A surface of β-strands flanked by a helix and loops poses a problem of coverage: a binder must bury scattered aromatic and aliphatic side chains while satisfying the polar groups among them. Here that surface belonged to a lipoprotein from Elizabethkingia anophelis, and the binder was a nanobody. Every structure and change in binding below was computed, not measured.

Target sequence: MKKYTKIIFLLLTFSSMTACAQVKLNQKKALIEIKNNESDYKGKNLSELLAQSPDMKMVSIFKNFPEGGVITFTIAFQKNKDYYDQINKKMKPSNITVYTKQDPLNPIELPEKTVNEDIGMKDAIKKYGNLKIIAVYLVTP

Starting nanobody: QVQLVETGGGLVQPGGSLRLSCTASGFDISYGFLTWYRQAPGKQRELVAVILGPGGLTNYTDSVRGRFTISRDNTKNMVYLQMNSLKPEDTAVYYCNVNQSDSWGQGTQVTVSS

Modelled complex:
Amino acid sequence: MKKYTKIIFLLLTFSSMTACAQVKLNQKKALIEIKNNESDYKGKNLSELLAQSPDMKMVSIFKNFPEGGVITFTIAFQKNKDYYDQINKKMKPSNITVYTKQDPLNPIELPEKTVNEDIGMKDAIKKYGNLKIIAVYLVTP
Amino acid sequence: QVQLVETGGGLVQPGGSLRLSCTASGFDISYGFLTWYRQAPGKQRELVAVILGPGGLTNYTDSVRGRFTISRDNTKNMVYLQMNSLKPEDTAVYYCNVNQSDSWGQGTQVTVSS
Repeated sequence: MKKYTKIIFLLLTFSSMTACAQVKLNQKKALIEIKNNESDYKGKNLSELLAQSPDMKMVSIFKNFPEGGVITFTIAFQKNKDYYDQINKKMKPSNITVYTKQDPLNPIELPEKTVNEDIGMKDAIKKYGNLKIIAVYLVTP
Repeated sequence: QVQLVETGGGLVQPGGSLRLSCTASGFDISYGFLTWYRQAPGKQRELVAVILGPGGLTNYTDSVRGRFTISRDNTKNMVYLQMNSLKPEDTAVYYCNVNQSDSWGQGTQVTVSS
């Protein structure tokens, strides 16, 4: 009884470590796919990019000018606090920077100022998915 | 913490030019978008120019478009504002900022007067 409890515990910890490695591999694959297709997103709806990034979070939103400027999205694997804590510690977290604009035929309501929402991609698609992509940049170390 | 130091202001005649510089420390500016603001006496601080992160897309408030040029040097962690064809209404204290910072420098005074 007690011998198998220790063996089961070691197996469970080993499985947890392999699951963590698989999550990091999937994240790397997602970044490579986006990098290989960066120019293909121009003119598409933001929802098309966000659908390719299911494990990421929307870290920040910035409106450059109130009268119809560029809307910038920063998307990362970390929540806003952890993302900027890493930058403050001189680490170099990866992100996707997306420049967007309103679709004049289907405008959406945007926040008055910079938003830190830390929302997942499903909710981000519902709120912002109709914005038109100007450019996509993968930012890595 | 982010520290910002603006330089390059001065007294200049109408039609003249100035180049403002901003040194940032404590934050890698390649992770931010960079802005110039200005504040005239008795007025609220207003946005003048922005340069975005990757790709370097720029935008300007209408009153300076075509006269001012924002740029940056990520290797020096510096932001610039080239101001040409200066007018008396450009007289203000100019501030730079990194989008995610609550920190402000002291600014640099620009005075356009004959």

Numbering is sequential along each chain, without an antibody scheme. Initially, the binder's CDR1 lay against target F62, I87, K92 and P93, while CDR2 reached from target F65 across to Y99 and Y137. Each variant was made from and compared with the reference, the best design so far.

## Variant 1

With F to D at position 27, Y to L at 31 and N to D at 99, predicted binding was far worse, and the starting design remained the reference. Binder F27 and Y31 had covered target I87, and N99 had met target F62. No reliable pose emerged; placing carboxylates beside hydrophobic groups was probably costly.

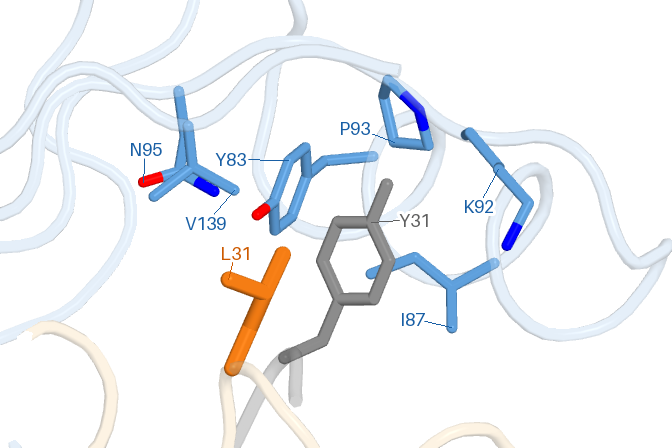
Y to L at 31, overlaid on the reference pose near target I87, K92 and P93, with the old side chain gray, the new orange and target residues blue. Only one of the repeated predictions is pictured each time, with dashes for its possible hydrogen bonds; the text follows the consensus of the predictions, so the two can differ.

## Variant 2

Incorporating Y to S at position 31, G to N at 53 and Q to G at 100 sharply reduced predicted affinity. The binder could not be placed with confidence. Serine presumably could not replace the tyrosine ring against target I87, K92 and P93, though the other changes may have contributed.

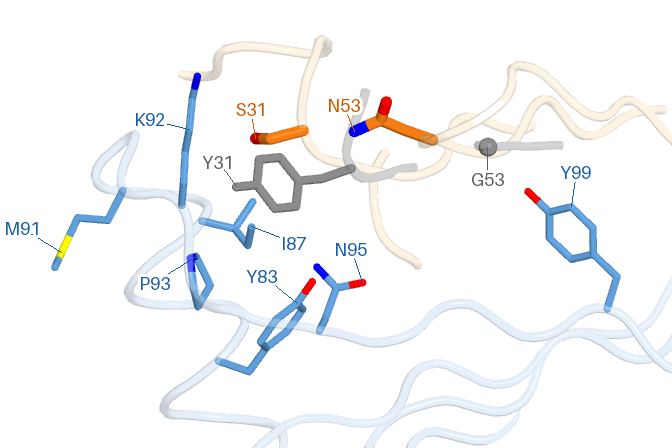
Y to S at 31 and G to N at 53, with target I87, P93 and Y99.

## Variant 3

For L to Y at position 52 and G to L at 55, modelled binding deteriorated greatly. Binder L52 had fitted among target N64, V70 and Y99, while G55 grazed target Y137. The extra bulk may have crowded CDR2, but there was no dependable pose to check.

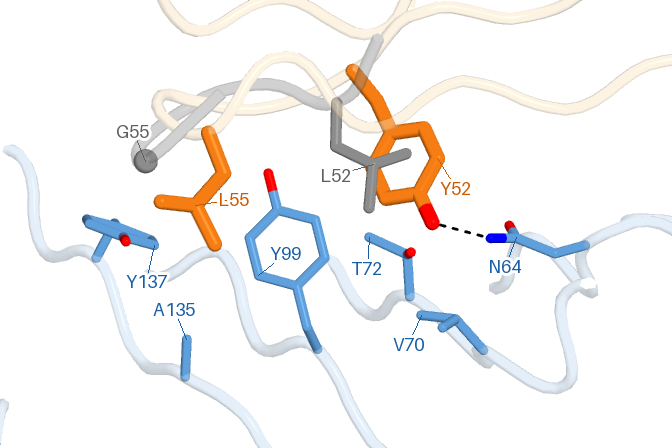
L to Y at 52 and G to L at 55, with target V70, Y99 and Y137.

## Variant 4

Swapping F to M at position 27, D to E at 28 and L to F at 52 left a much weaker predicted binder. Binder D28 had formed a salt bridge with target K92, and the other two had supplied packing. Charge and hydrophobicity were preserved, yet the pose became uncertain, suggesting that shape mattered too.

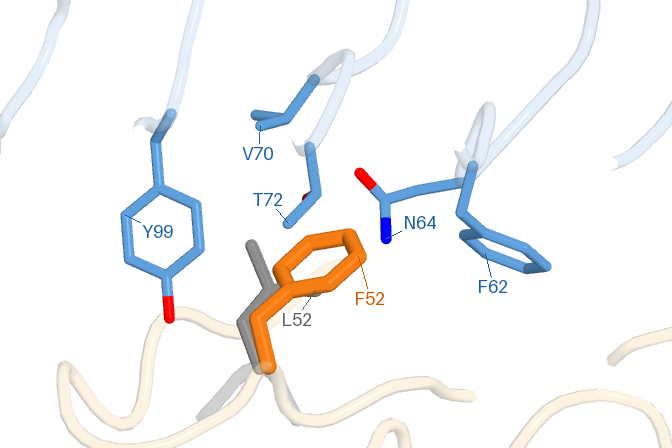
L to F at 52, overlaid on the reference pose near target N64, V70 and Y99.

## Variant 5

With G to P at position 53 and P to F at 54, predicted binding was far better, and this variant became the reference. Binder P53 kept the backbone hydrogen bond to target Y99 and added contact with target T72. Binder F54 lost its predecessor's backbone bond to that tyrosine but still covered target T97, Y137 and V139.

Elsewhere, CDR1 gained contacts with target K63, Y83 and Y84, while binder L52 left target N64. Proline may have restrained the loop while the phenyl ring buried more of the strands, but neither change was tested alone.

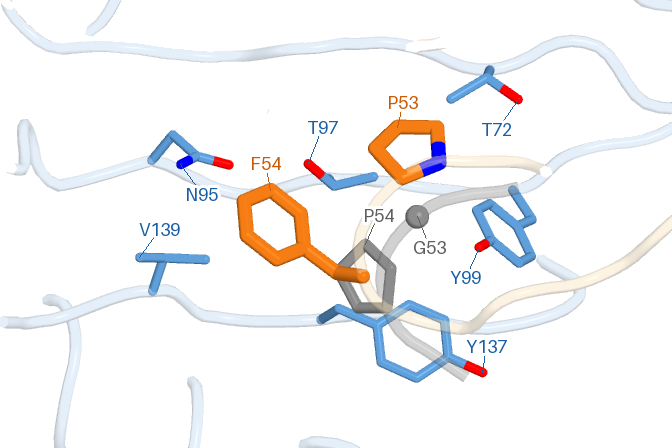
G to P at 53 and P to F at 54, with target T72, T97, Y99, Y137 and V139.

## Variant 6

Introducing G to D at position 56 and Q to N at 100 greatly lowered computed affinity. Binder position 56 lost its backbone hydrogen bond to target Y99, perhaps because the turn needed glycine's conformational freedom. The shorter N100 still hydrogen-bonded to target T114 but no longer packed against it, and the salt bridge to target K92 disappeared.

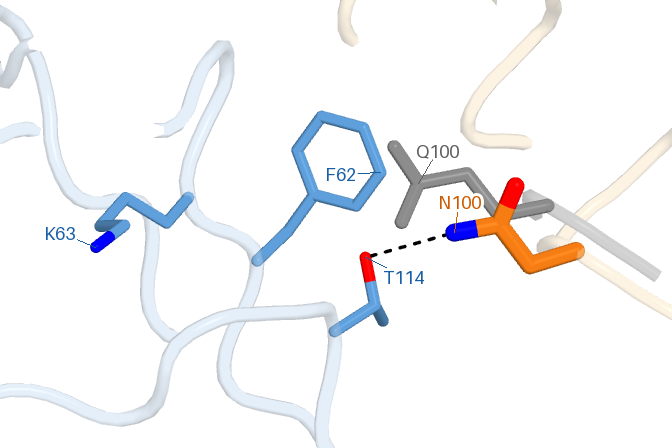
Q to N at 100, with target F62, K63 and T114.

## Variant 7

After D to V at position 28 and F to M at 33, predicted binding stayed about the same, and neither change was kept. Valine traded the salt bridge for packing against target I87, K90 and K92, plausibly a fair exchange because lysines have long nonpolar stems. Methionine retained target F62 and N64 but lost K63.

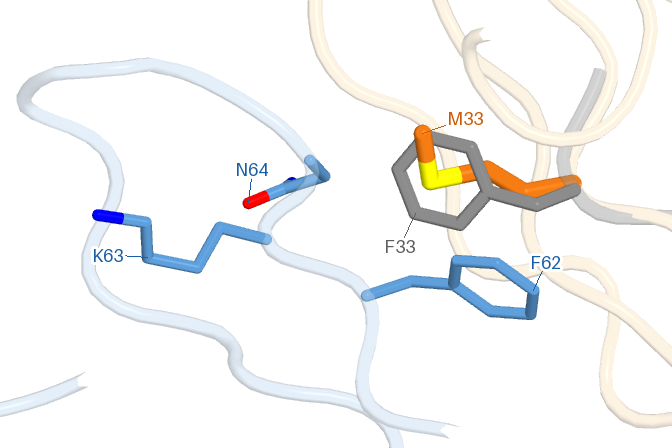
F to M at 33, with target F62, K63 and N64.

## Variant 8

Changing F to Y at position 27, Y to F at 31 and F to W at 33 gave a far weaker binder in the prediction. Binder Y27 kept the same partners, but F31, lacking a hydroxyl, lost the hydrogen bond to the backbone of target P93. Binder W33 still met target F62, while G55 and G56 lost their bonds to target Y99. Aromatic character alone was apparently insufficient.

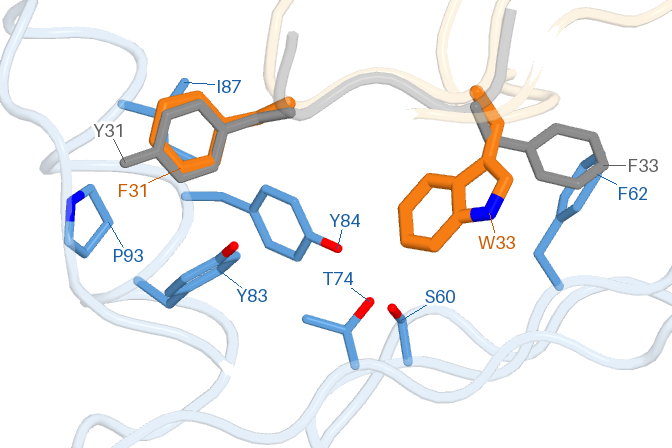
Y to F at 31 and F to W at 33, with target F62, Y83, I87 and P93.

## Variant 9

With F to L at position 27 and Y to L at 31, modelled binding was much worse. Binder L27 made no lasting contact, and L31 only brushed the target, without the bond to target P93. Leucine probably lacked the reach and flat face needed along the helix.

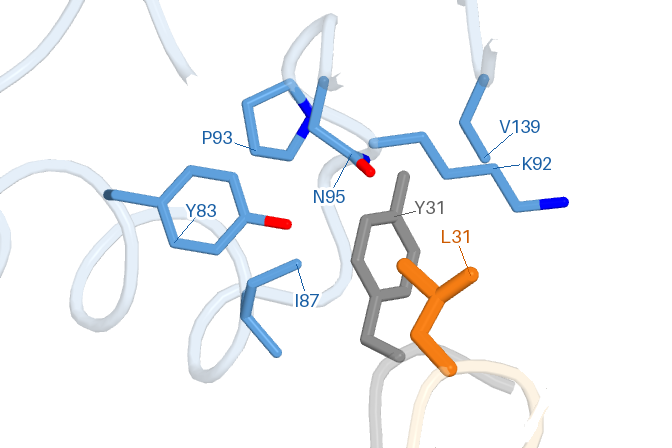
Y to L at 31, with target I87, P93, N95 and V139.

## Variant 10

Incorporating F to L at position 27, F to M at 33 and N to M at 99 cut predicted affinity steeply. No trustworthy pose resulted. Methionine at 33 had been tolerated in variant 7, so suspicion fell on removing the ring from target Y84 and I87, or on altering two partners of target F62 together.

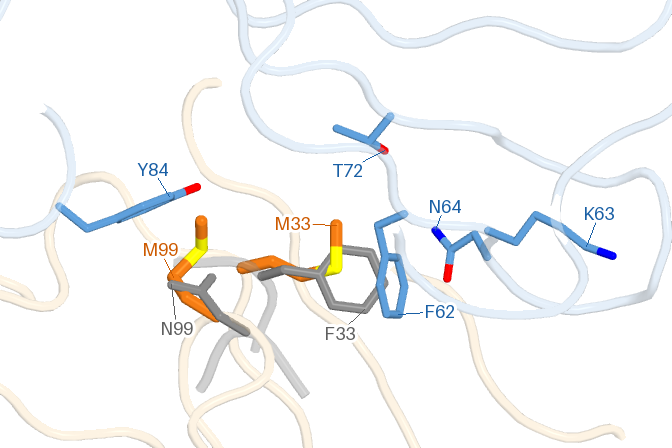
F to M at 33 and N to M at 99, with target F62, N64 and Y84.

## Variant 11

For F to K at position 54 and N to D at 99, computed binding deteriorated severely. The old residues had rested on target T97, Y137 and V139, and on target F62, respectively. The new pose was unresolved, but these uncharged patches probably offered little compensation for stripping water from a charge.

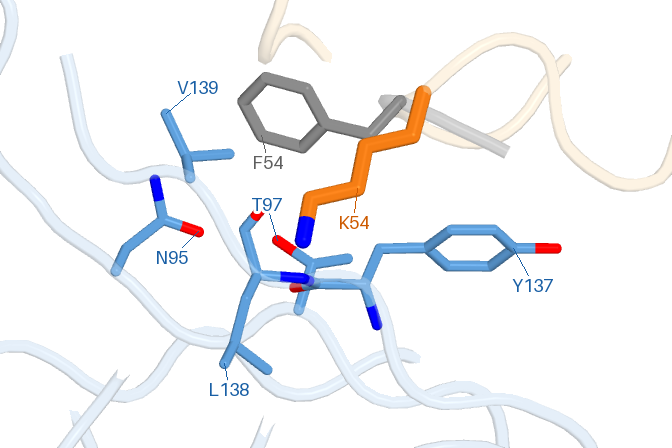
F to K at 54, overlaid on the reference pose near target T97, Y137 and V139.

## Variant 12

Swapping G to P at position 26, N to A at 59 and N to L at 99 produced a stronger predicted binder, which became the reference. Binder P26 settled against target N88, which glycine had only grazed. Binder A59 met target N64 as well as F65, and binder L99 met target T114 as well as F62.

Binder T35 and V50 also reached target F62, although some other contacts were lost. A more hydrophobic enclosure for that ring may have helped, but the gain belonged to the changes jointly.

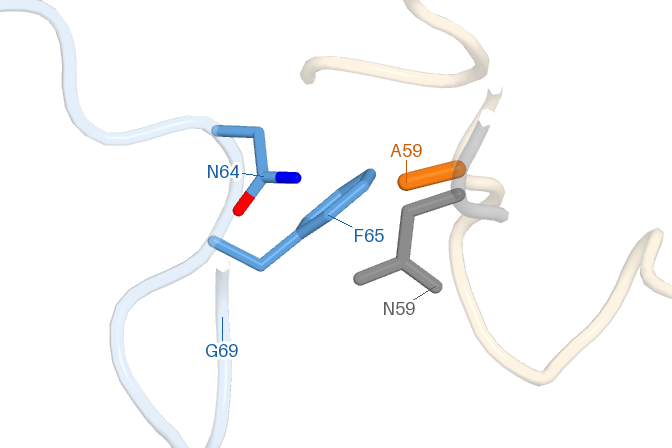
N to A at 59, with target N64, F65 and G69.

## Variant 13

With F to L at position 27, T to Y at 35 and L to S at 52, predicted binding was far worse. No convincing pose was found. Serine probably left target F62, V70 and Y99 less covered, tyrosine may have crowded target F62, and the ring facing target Y84 was gone.

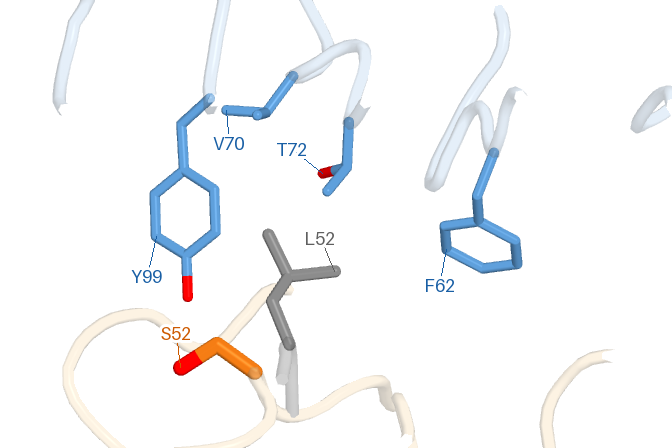
L to S at 52, overlaid on the reference pose near target F62, V70 and Y99.

## Variant 14

Introducing F to D at position 33 and L to M at 52 greatly reduced expected affinity. Both original residues had touched target F62. The binder's placement became uncertain, plausibly because a carboxylate was a poor substitute for a ring beside that phenylalanine.

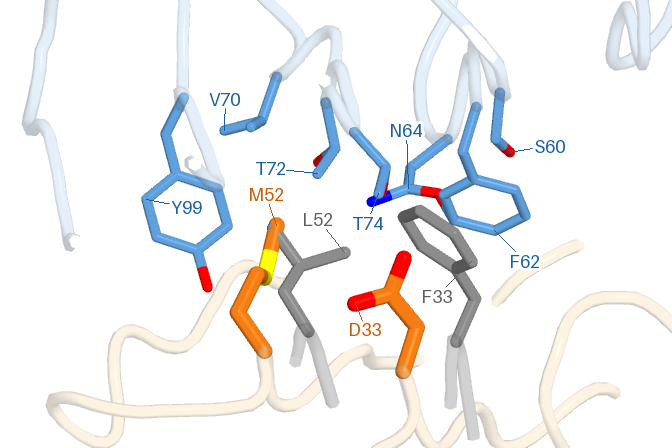
F to D at 33 and L to M at 52, with target F62, V70, T72 and Y99.

## Variant 15

After P to N at position 26 and L to K at 57, modelled binding fell far below the reference. Binder P26 had contacted target N88, and binder L57 had covered target V70 and Y99. A looser CDR1 or a charge on that patch could have been responsible, though no reliable pose distinguished them.

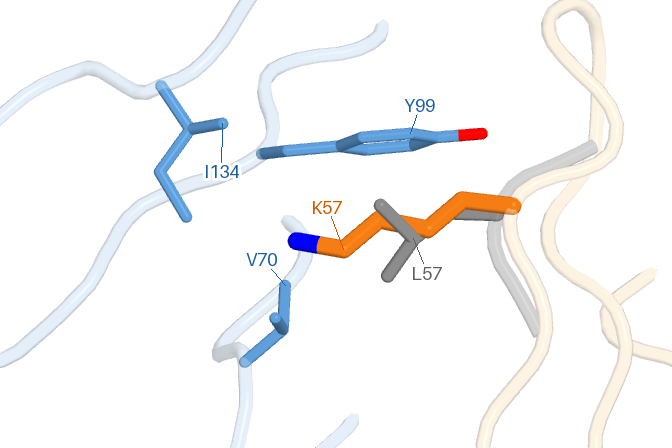
L to K at 57, overlaid on the reference pose near target V70, Y99 and I134.

## Variant 16

Changing P to A at position 26 and V to P at 50 left a much weaker predicted binder. Its pose was undetermined. Binder V50 had lain against target F62 and N64, and proline, which lacks a backbone NH, may have disturbed the supporting strand. Packing against target N88 may also have suffered.

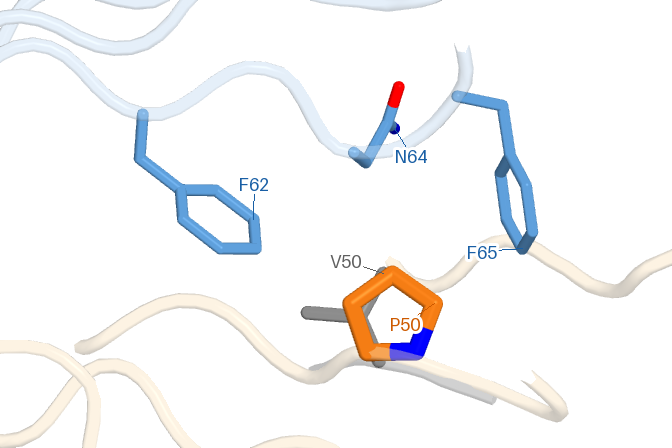
V to P at 50, overlaid on the reference pose near target F62, N64 and F65.

## Variant 17

With L to F at position 52 and G to V at 56, computed binding was far worse. Binder F52 gained target N64 and T72 but left F62. Binder V56 made no stable contact, and positions 55 and 56 both lost their backbone bonds to target Y99, suggesting that the added bulk displaced the turn.

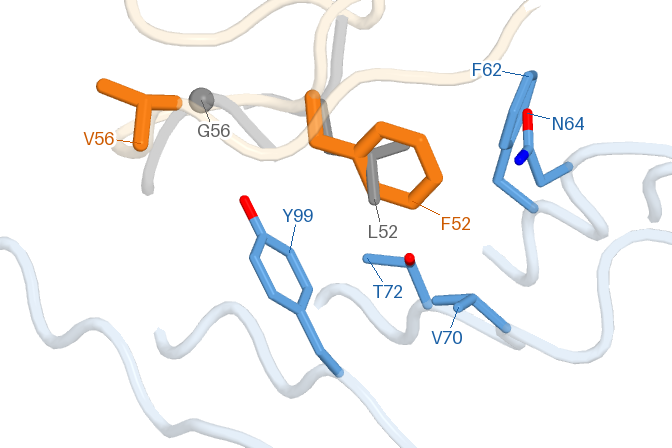
L to F at 52 and G to V at 56, with target F62, N64, T72 and Y99.

## What the predictions favored

The best design was variant 12, which also carried the changes of variant 5 and was predicted to bind far better than the start.

Final nanobody: QVQLVETGGGLVQPGGSLRLSCTASPFDISYGFLTWYRQAPGKQRELVAVILPFGGLTAYTDSVRGRFTISRDNTKNMVYLQMNSLKPEDTAVYYCNVLQSDSWGQGTQVTVSS

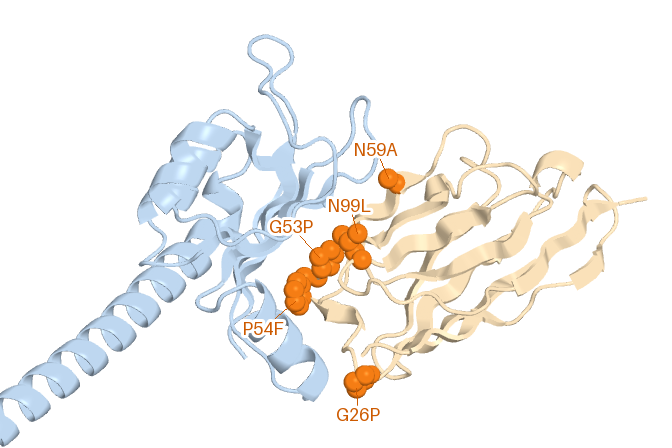
The final complex, with the target pale blue, the binder pale orange and side chains that differ from the start as orange spheres.

Because changes always came in groups, preferences at single positions remained inferences. Along the target's helix, the predictions favored binder P26, F27 and Y31, the tyrosine also bonding to the backbone of target P93. Around target F62, they favored hydrophobic binder residues F33, V50, L52 and L99, with a small A59 beside target F65. Valine at binder position 28 and methionine at 33 were tolerated together.

Across the strands, the predictions favored binder P53, an aromatic F54 over target Y137 and V139, and glycines at 55 and 56 bonding to target Y99, with binder L57 alongside. They argued against charges on the hydrophobic patches, smaller side chains in place of the rings at binder positions 27 and 31, aromatic bulk at 52, and side chains added to the glycine turn.